A tyrosine on a beta strand stands at the centre of this binding site, with a histidine, an alanine and a leucine lining the surface beside it. The target is a PDZ domain-containing protein from Halomonadaceae, and the sequence used may be just one domain of it. All structures and binding effects described here were predicted by computer, and none was measured.

Target sequence: MQLGVYTTPHESGVEIHAILEGSVAEQAGLEAGDIILEAAGESLARPADLTGLVRQQRPGTLLPLFIRRDGDEREVLARFPPRST

Starting binder, a 79-residue minibinder: NSRRDEREAAREIRRRARKILEKGRKEGDKKKTFALMFDAINSRARELKKQGISISRSTLEELYQEAFMAVFGKKGSFV

Predicted complex (target, then binder):
């Protein structure tokens, strides 16, 4: 699975710089400038940590993301679509 | 003709993005530079589509990845 985000490491987690149109990230309401602090309750040190969690997601599952946006913290739910037929 | 048109469009978009990159390197703001490059790719692709020149999803993703790598190098990741 993929989120559809271009990221770099940030001192607090993983920073989002761009979001692909039509992606899981776009549907979840993620935005450029967001810092992903935790995924599935686990702190993130590097984008590779996030990649690993996302690759393990099965179709139709939810991945909770704890993010910082404009100095405020909130939870965003990344919904991975079910398998297409 | 459409494959040739797409290649020519992609070359034009790369040239535009490179100008933004060069200006951004003088100013030293990588986040702003990438944001401007990303927006320029998207804006030009939409204009070309209105003119009848279709740019495939895979070509757009190549352009994004090239811009991202040019600005952030190996530190950057697509997730």
């Amino acid at each position: 699975m993929q989120l559809g985000v271009y990221t770099t490491p940030h001192e607090s987690g993983v920073e989002i710089h761009a979001i692909l149109e039509g992606s899981v990230a776009e549907q979840a309401g993620l935005e450029a400038g967001d810092i992903i602090l935790e995924a599935a309750g686990e702190s993130l040190a590097r984008p590779a940590d996030l990649t690993g969690l996302v690759r393990q997601q099965r179709p139709g599952t939810l991945l909770p993301l704890f993010i910082r946006r404009d100095g405020d913290e909130r939870e965003v739910l990344a919904r991975f679509p079910p398998r297409s037929t | 003709n459409s494959r040739r048109d797409e290649r020519e469009a992609a070359r034009e978009i790369r040239r535009r993005a490179r100008k933004i990159l060069e200006k951004g390197r003088k100013e030293g703001d990588k986040k702003k530079t990438f944001a401007l490059m990303f927006d320029a790719i998207n804006s030009r692709a939409r204009e070309l589509k209105k003119q009848g020149i279709s740019i495939s999803r895979s070509t757009l993703e190549e352009l994004y990845q090239e811009a991202f790598m040019a600005v952030f190098g190996k530190k950057g990741s697509f997730v």

In the starting model, the binder's C-terminal residues, Ser77, Phe78 and Val79, formed a short strand alongside the target strand that carries the central tyrosine, Tyr6. The binder's second and third helices covered the adjoining surface, including target His17, Ala18 and Leu20. Each variant carried one swap and was compared with the reference, the best design up to that point. Every swap refers to a position in the binder.

The first variant was Phe34Asn, in the second helix, where the phenylalanine rested against target His17 and Ala18. The swap was predicted to render the binder less potent at binding the target. Asparagine kept no steady contact, and the neighbouring contacts shifted, with binder Lys31 leaving target His17 and Phe38 moving onto it. A short polar side chain probably could not cover the surface that the ring had covered. The starting design remained the reference.

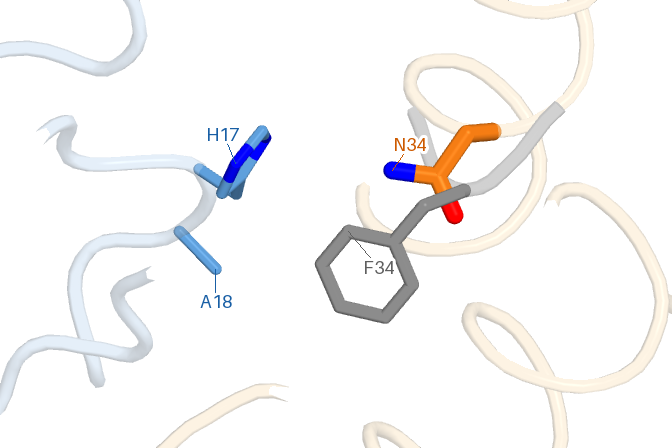
Phe34Asn beside target His17 and Ala18, with the old side chain in gray, the new one in orange and target residues in blue, as in all the close-ups. Dashes in these pictures mark polar contacts in a single prediction; some don't hold up in repeat predictions, and the text doesn't count them.

Next came Ser77Leu, in the terminal strand, where the serine was hydrogen bonded through its backbone to target Thr7. The predicted outcome for binding was an improvement. Leucine preserved that bonding and added a nonpolar contact with target Pro47. Elsewhere, binder Phe38 and Asn42 met target Leu20 and binder Arg46 formed a salt bridge with target Glu21, while a few contacts, including that of binder Tyr64 with target Leu20, disappeared. Since the strand pairing relied on the backbone, the side chain was presumably free to grow and bury more surface. This variant became the reference.

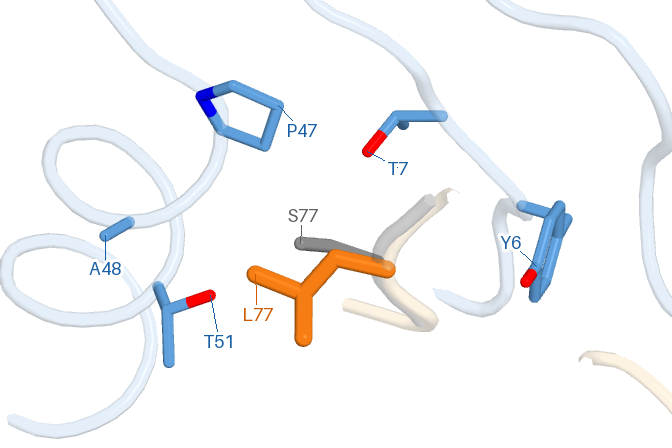
Ser77Leu with target Tyr6, Thr7, Pro47, Ala48 and Thr51.

Phe78Met altered the middle of the strand, where the ring lay across target Gln2, Gly4, Val5, Tyr6 and Leu20. As a variant of the reference, it was predicted to be a weaker binder. Methionine held most of these contacts but lost target Gln2. Its flexible chain, though hydrophobic, probably covered the patch less fully than a flat, rigid ring. Phe78 stayed.

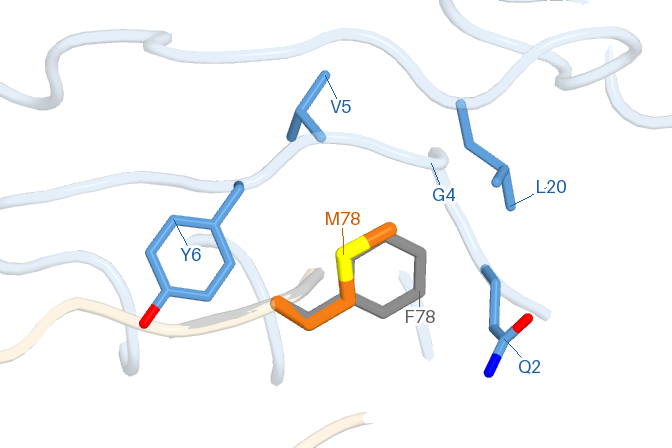
Phe78Met with target Gln2, Gly4, Val5, Tyr6 and Leu20.

Gly76Glu fell in the loop leading into the strand, where the reference's glycine made a backbone hydrogen bond to target Tyr6. In the prediction, this mutant looked like a large step backward. It could not be placed on the target with confidence, so there were no new contacts to interpret. Glycine allows backbone angles that other residues resist, and the loop may have needed that freedom. The swap was discarded.

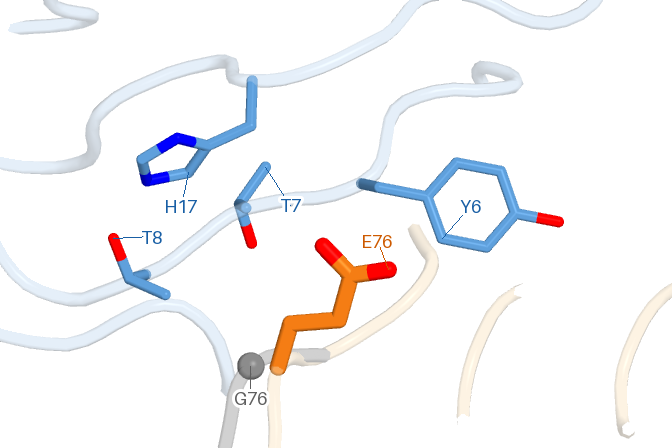
Gly76Glu near target Tyr6, Thr7, Thr8 and His17.

Phe34Leu returned to the second helix, where the ring now touched target Tyr6 as well as His17 and Ala18. Its computed effect on binding was strongly unfavorable. Leucine only grazed target His17, and binder Phe38 and Asn42 lost hold of target Leu20. Taken with the asparagine result, this suggested that the position needed the reach and breadth of the ring, and that hydrophobicity alone was insufficient. Phe34 was kept.

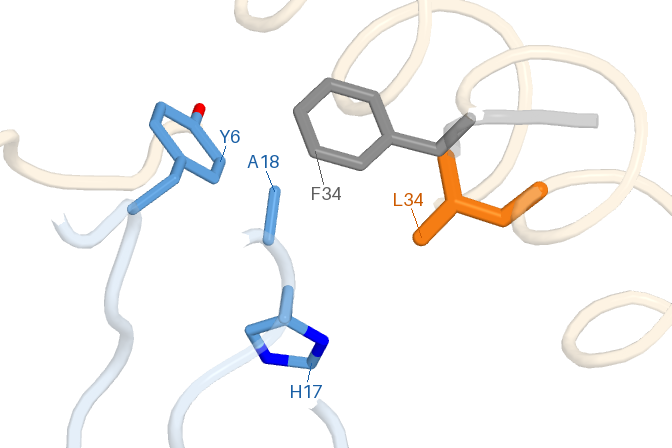
Phe34Leu with target Tyr6, His17 and Ala18.

Val79Glu changed the C-terminal residue. The valine's backbone was hydrogen bonded to target Leu3, Gly4 and Val5, and its side chain sat against Leu50, Thr51 and Val54 of a target helix. The swap was predicted to render the binder far less potent. Glutamate found hydrogen bonds to target Thr7 and Thr51 and touched Pro47, but gave up the backbone bond to Gly4 and the contact with Val54. The new bonds probably could not repay the cost of putting a charge in a largely nonpolar pocket. The reference was unchanged.

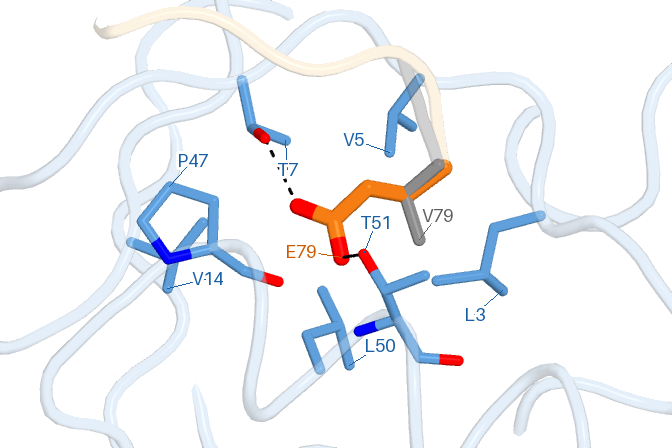
Val79Glu among target Leu3, Val5, Thr7, Pro47, Leu50 and Thr51.

Val79Tyr put an aromatic ring in place of the same pocket-filling valine. The predicted outcome was a steep decline in binding. Tyrosine touched target Val5, Leu50 and Thr51, but lost Val54 and the backbone bond to Leu3, and contacts shifted along both binder helices. The ring was likely too large to let the chain end seat as before. Valine was retained.

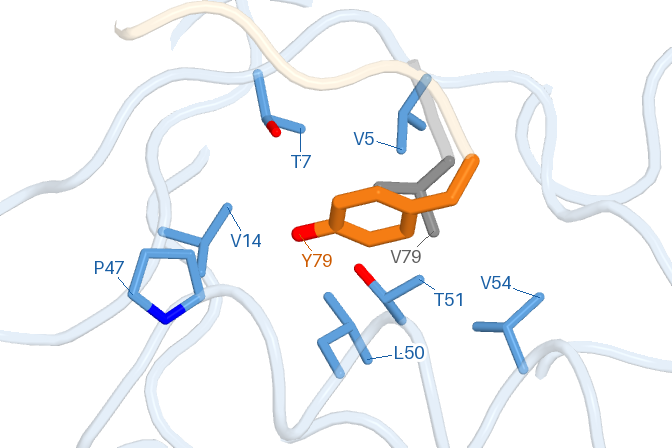
Val79Tyr among target Val5, Thr7, Pro47, Leu50, Thr51 and Val54.

Val79His tried a smaller, more polar ring where valine met target Leu50, Thr51 and Val54. This variant was expected to be a much weaker binder than the reference. Histidine kept the backbone pairing, hydrogen bonded to target Thr7 and Thr51 and touched Pro47, yet it too lost Val54. The salt bridge from binder Arg46 to target Glu21 also disappeared. A longer list of contacts evidently did not mean a better fit, and the pocket seemed to prefer a compact nonpolar group. Val79 stayed.

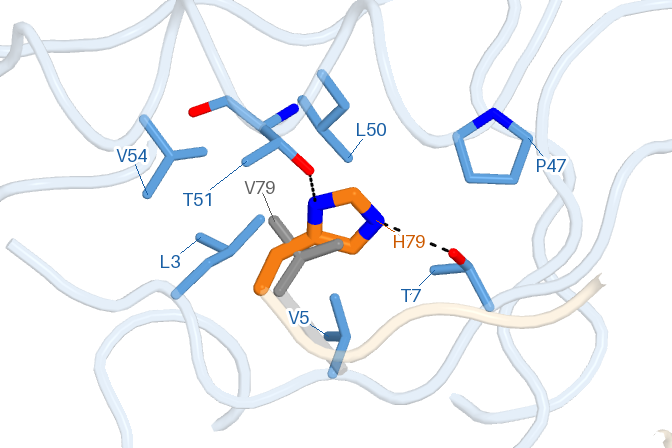
Val79His among target Leu3, Val5, Thr7, Pro47, Leu50, Thr51 and Val54.

Phe78Lys replaced the ring spanning target Gln2, Gly4, Val5, Tyr6 and Leu20 with a charged chain. As modelled, the mutant looked like a major setback. Lysine hydrogen bonded to target Gln2 and still touched Tyr6 and Leu20, but left Gly4 and Val5, and binder Gly76 lost its bond to target Tyr6. A slender chain was probably a poor cover for this patch, even with a polar partner for its tip. It was not adopted.

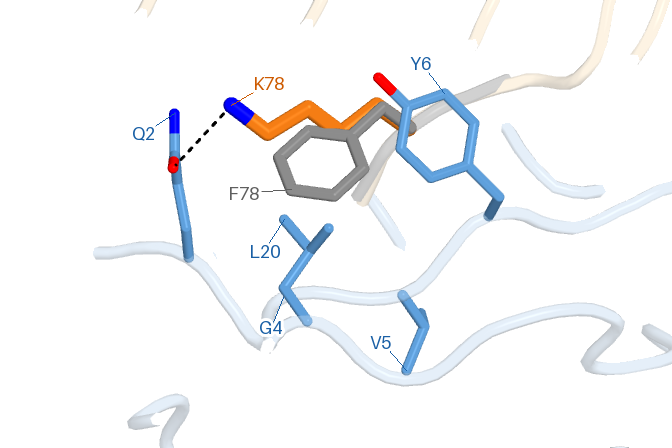
Phe78Lys with target Gln2, Gly4, Val5, Tyr6 and Leu20.

Phe78Leu offered that same patch a branched nonpolar side chain. The computed effect was strongly unfavorable. Leucine touched target Val5, Tyr6 and Leu20 but not Gln2 or Gly4, and the bond from binder Gly76 was again lost. A target glycine leaves the backbone exposed, and a flat ring can probably lie over it in a way that leucine cannot. The reference kept Phe78.

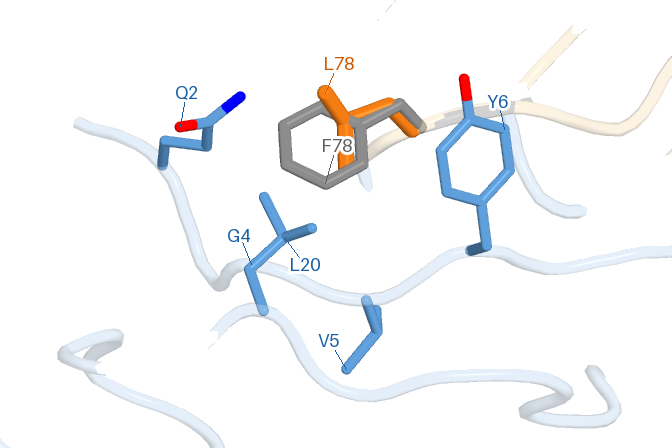
Phe78Leu with target Gln2, Gly4, Val5, Tyr6 and Leu20.

Ala35Ile enlarged a residue of the second helix that had no steady contact with the target. The swap was predicted to render the binder more potent. Isoleucine brushed target His17, Ala18 and Ala32. It may have filled a little space at the edge of the interface or supported the adjacent binder Phe34, although such light contacts do not fully explain the gain. The reference now became Ser77Leu+Ala35Ile.

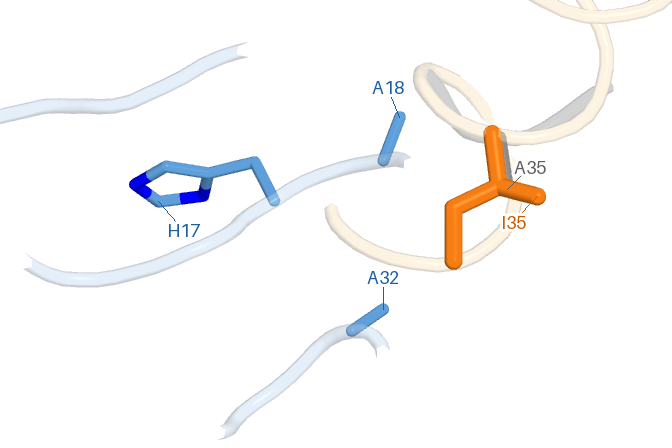
Ala35Ile near target His17, Ala18 and Ala32.

Gly76Asn placed a small polar side chain on the loop residue whose backbone bonded to target Tyr6. The predicted outcome was a sharp decline, and no reliable bound arrangement emerged. Asparagine often substitutes for glycine in turns, so the result hinted that available space mattered here along with backbone flexibility. Glycine was retained.

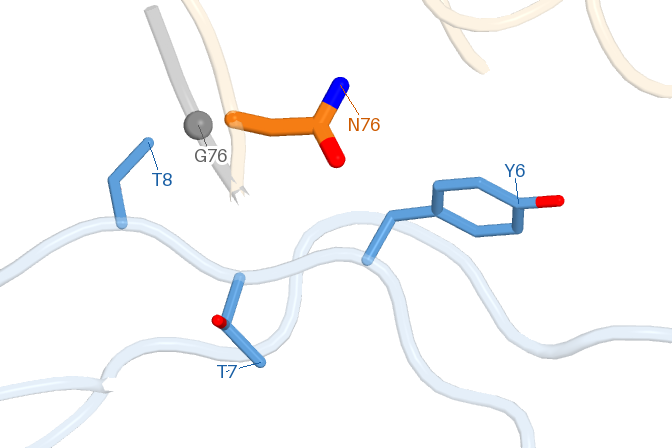
Gly76Asn near target Tyr6, Thr7 and Thr8.

Phe68Arg lay in the third helix, where the ring contacted target Tyr6, Thr8 and His17. This variant was predicted to be a far weaker binder than the reference. Its position on the target was too uncertain for contacts to be read. Exchanging a ring for a flexible, charged chain plausibly disrupted the cluster of aromatic residues around target Tyr6. Phe68 stayed.

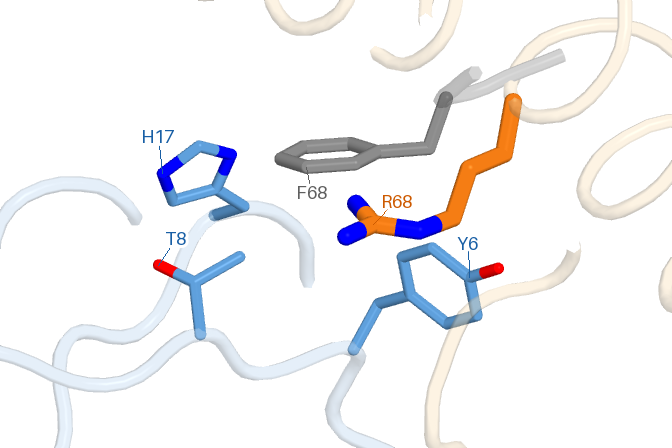
Phe68Arg with target Tyr6, Thr8 and His17.

Phe34Leu was then tried with Ile35 beside it, the phenylalanine still touching target Tyr6, His17 and Ala18. In the model, the mutant again looked like a large step backward. Leucine contacted only target His17, while binder Phe38 lost target Ile19 and Leu20, and binder Asn42 also left that leucine. The bulkier neighbour apparently could not compensate for the missing ring, and the swap was dropped.

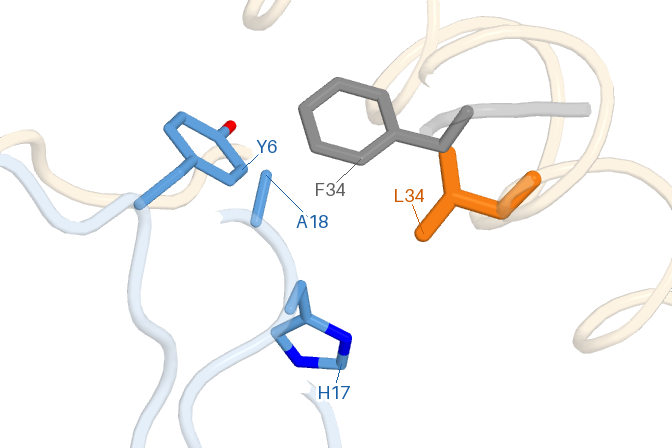
Phe34Leu in the Ile35 background, with target Tyr6, His17 and Ala18.

Phe78His kept a ring at the position that covered target Gln2, Gly4, Val5, Tyr6 and Leu20, but made it smaller and polar. The predicted effect was strongly unfavorable, and the complex could not be modelled with confidence. Together with the earlier swaps here, this suggested that size, flatness and nonpolar character were all needed. The reference stood.

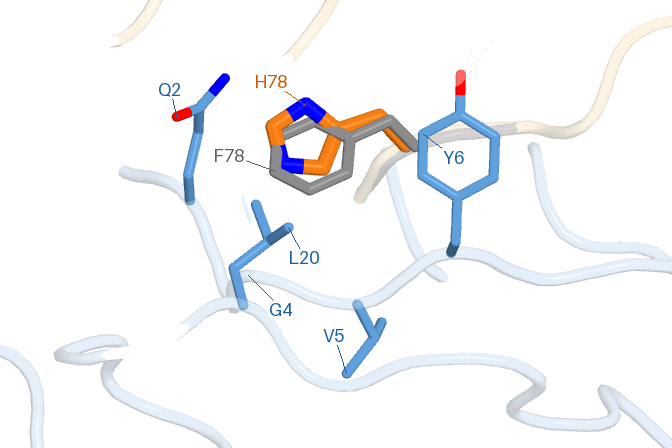
Phe78His with target Gln2, Gly4, Val5, Tyr6 and Leu20.

Gly76Leu put a hydrophobic side chain on the glycine that bonded to target Tyr6. It was predicted to render the binder less potent. Leucine touched target Tyr6, Thr7 and His17, and binder Glu61 gained a hydrogen bond to target Tyr6. However, the loop's backbone bond was gone, binder Phe34 left target Tyr6 and Ala18, and binder Phe38 left target Leu20. The added side chain seemed to displace the existing fit, although its nonpolar contacts may explain why it cost less than glutamate or asparagine. Gly76 was kept.

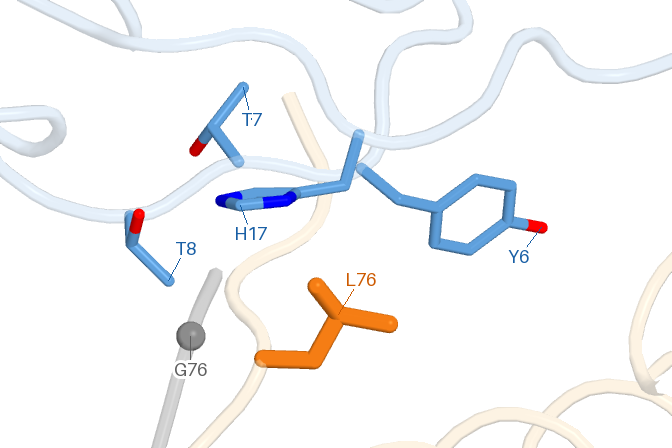
Gly76Leu with target Tyr6, Thr7, Thr8 and His17.

Phe38Ile changed a ring in the second helix that spread over target Tyr6, Ala18, Ile19 and Leu20. The computed outcome for binding was a large decline. Isoleucine reached only target Ala18, and binder Asn42 lost its contact with target Leu20. The shorter, branched side chain probably could not span this surface from the helix. Phe38 remained.

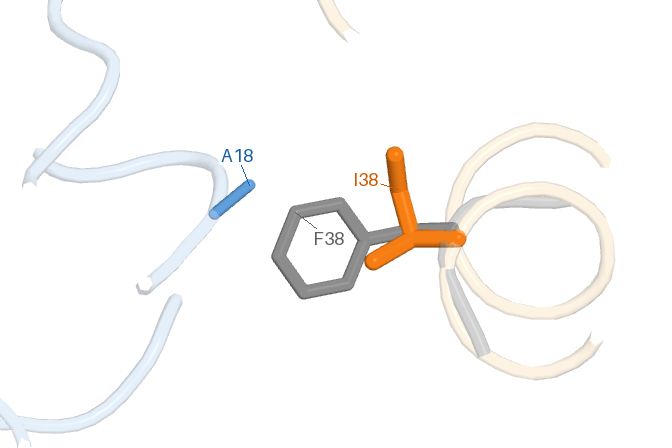
Phe38Ile with target Ala18, the old binder laid onto the new pose.

Lys75Thr altered a loop residue that made only glancing contact with target Thr8. The variant was predicted to bind about as well as the reference. Threonine lightly touched target Tyr6 and Thr8. Neither side chain appeared to contribute much at this peripheral position, and the lysine was left in place.

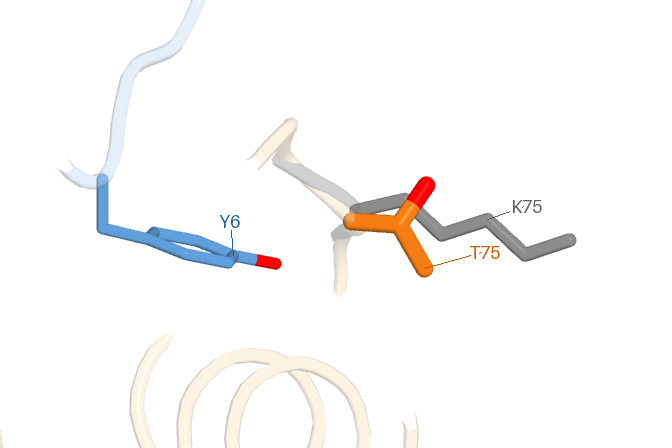
Lys75Thr near target Tyr6.

Arg57Ser shortened a residue of the third helix that by now only skimmed target Met1 and Gln2. In the prediction, the mutant looked like a wash. Serine had no lasting contact with the target, which suggested that the arginine's fleeting contacts had been worth little. The reference was unchanged.

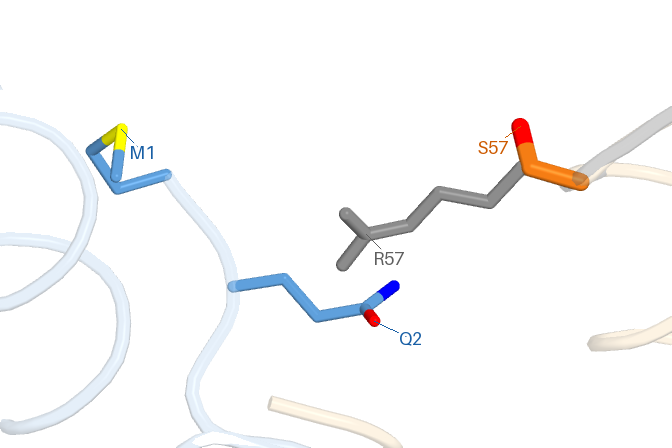
Arg57Ser near target Met1 and Gln2.

The best design overall was Ser77Leu+Ala35Ile. It was predicted to bind far better than the starting design, and its interface was modelled with confidence.

Final binder sequence: NSRRDEREAAREIRRRARKILEKGRKEGDKKKTFILMFDAINSRARELKKQGISISRSTLEELYQEAFMAVFGKKGLFV

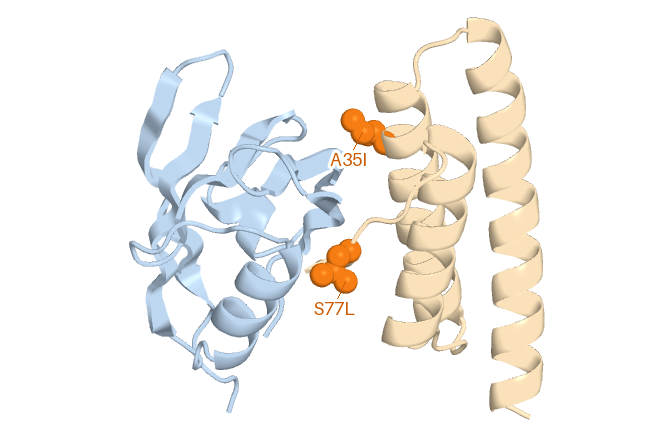
The whole final complex, with the target in pale blue, the binder in pale orange and the side chains that differ from the start as orange spheres.

For this target, the predictions favored a binder ending in a short strand paired with the target backbone from Leu3 to Thr7. Binder position 79 did best with a compact nonpolar side chain, valine, against target Leu50 and Val54. Position 78 called for phenylalanine over target Gly4, Tyr6 and Leu20, and position 77 benefited from a leucine reaching target Pro47. Glycine at 76 was preferred to every replacement tried.

On the helices, the predictions favored phenylalanines at binder positions 34, 38 and 68, gathered around target Tyr6 and extending over His17, Ala18 and Leu20, with isoleucine at 35 along the edge. Binder Tyr64 against target Tyr6, binder Asn42 against target Leu20 and the salt bridge from binder Arg46 to target Glu21 completed the modelled interface, but were never tested by a swap. Positions 57 and 75 tolerated the small polar residues tried. The changes to avoid, by these predictions, were bulk or charge in the terminal pocket, a side chain at 76, and exchanging the interface phenylalanines for polar or aliphatic residues, even where the exchange offered a new hydrogen bond.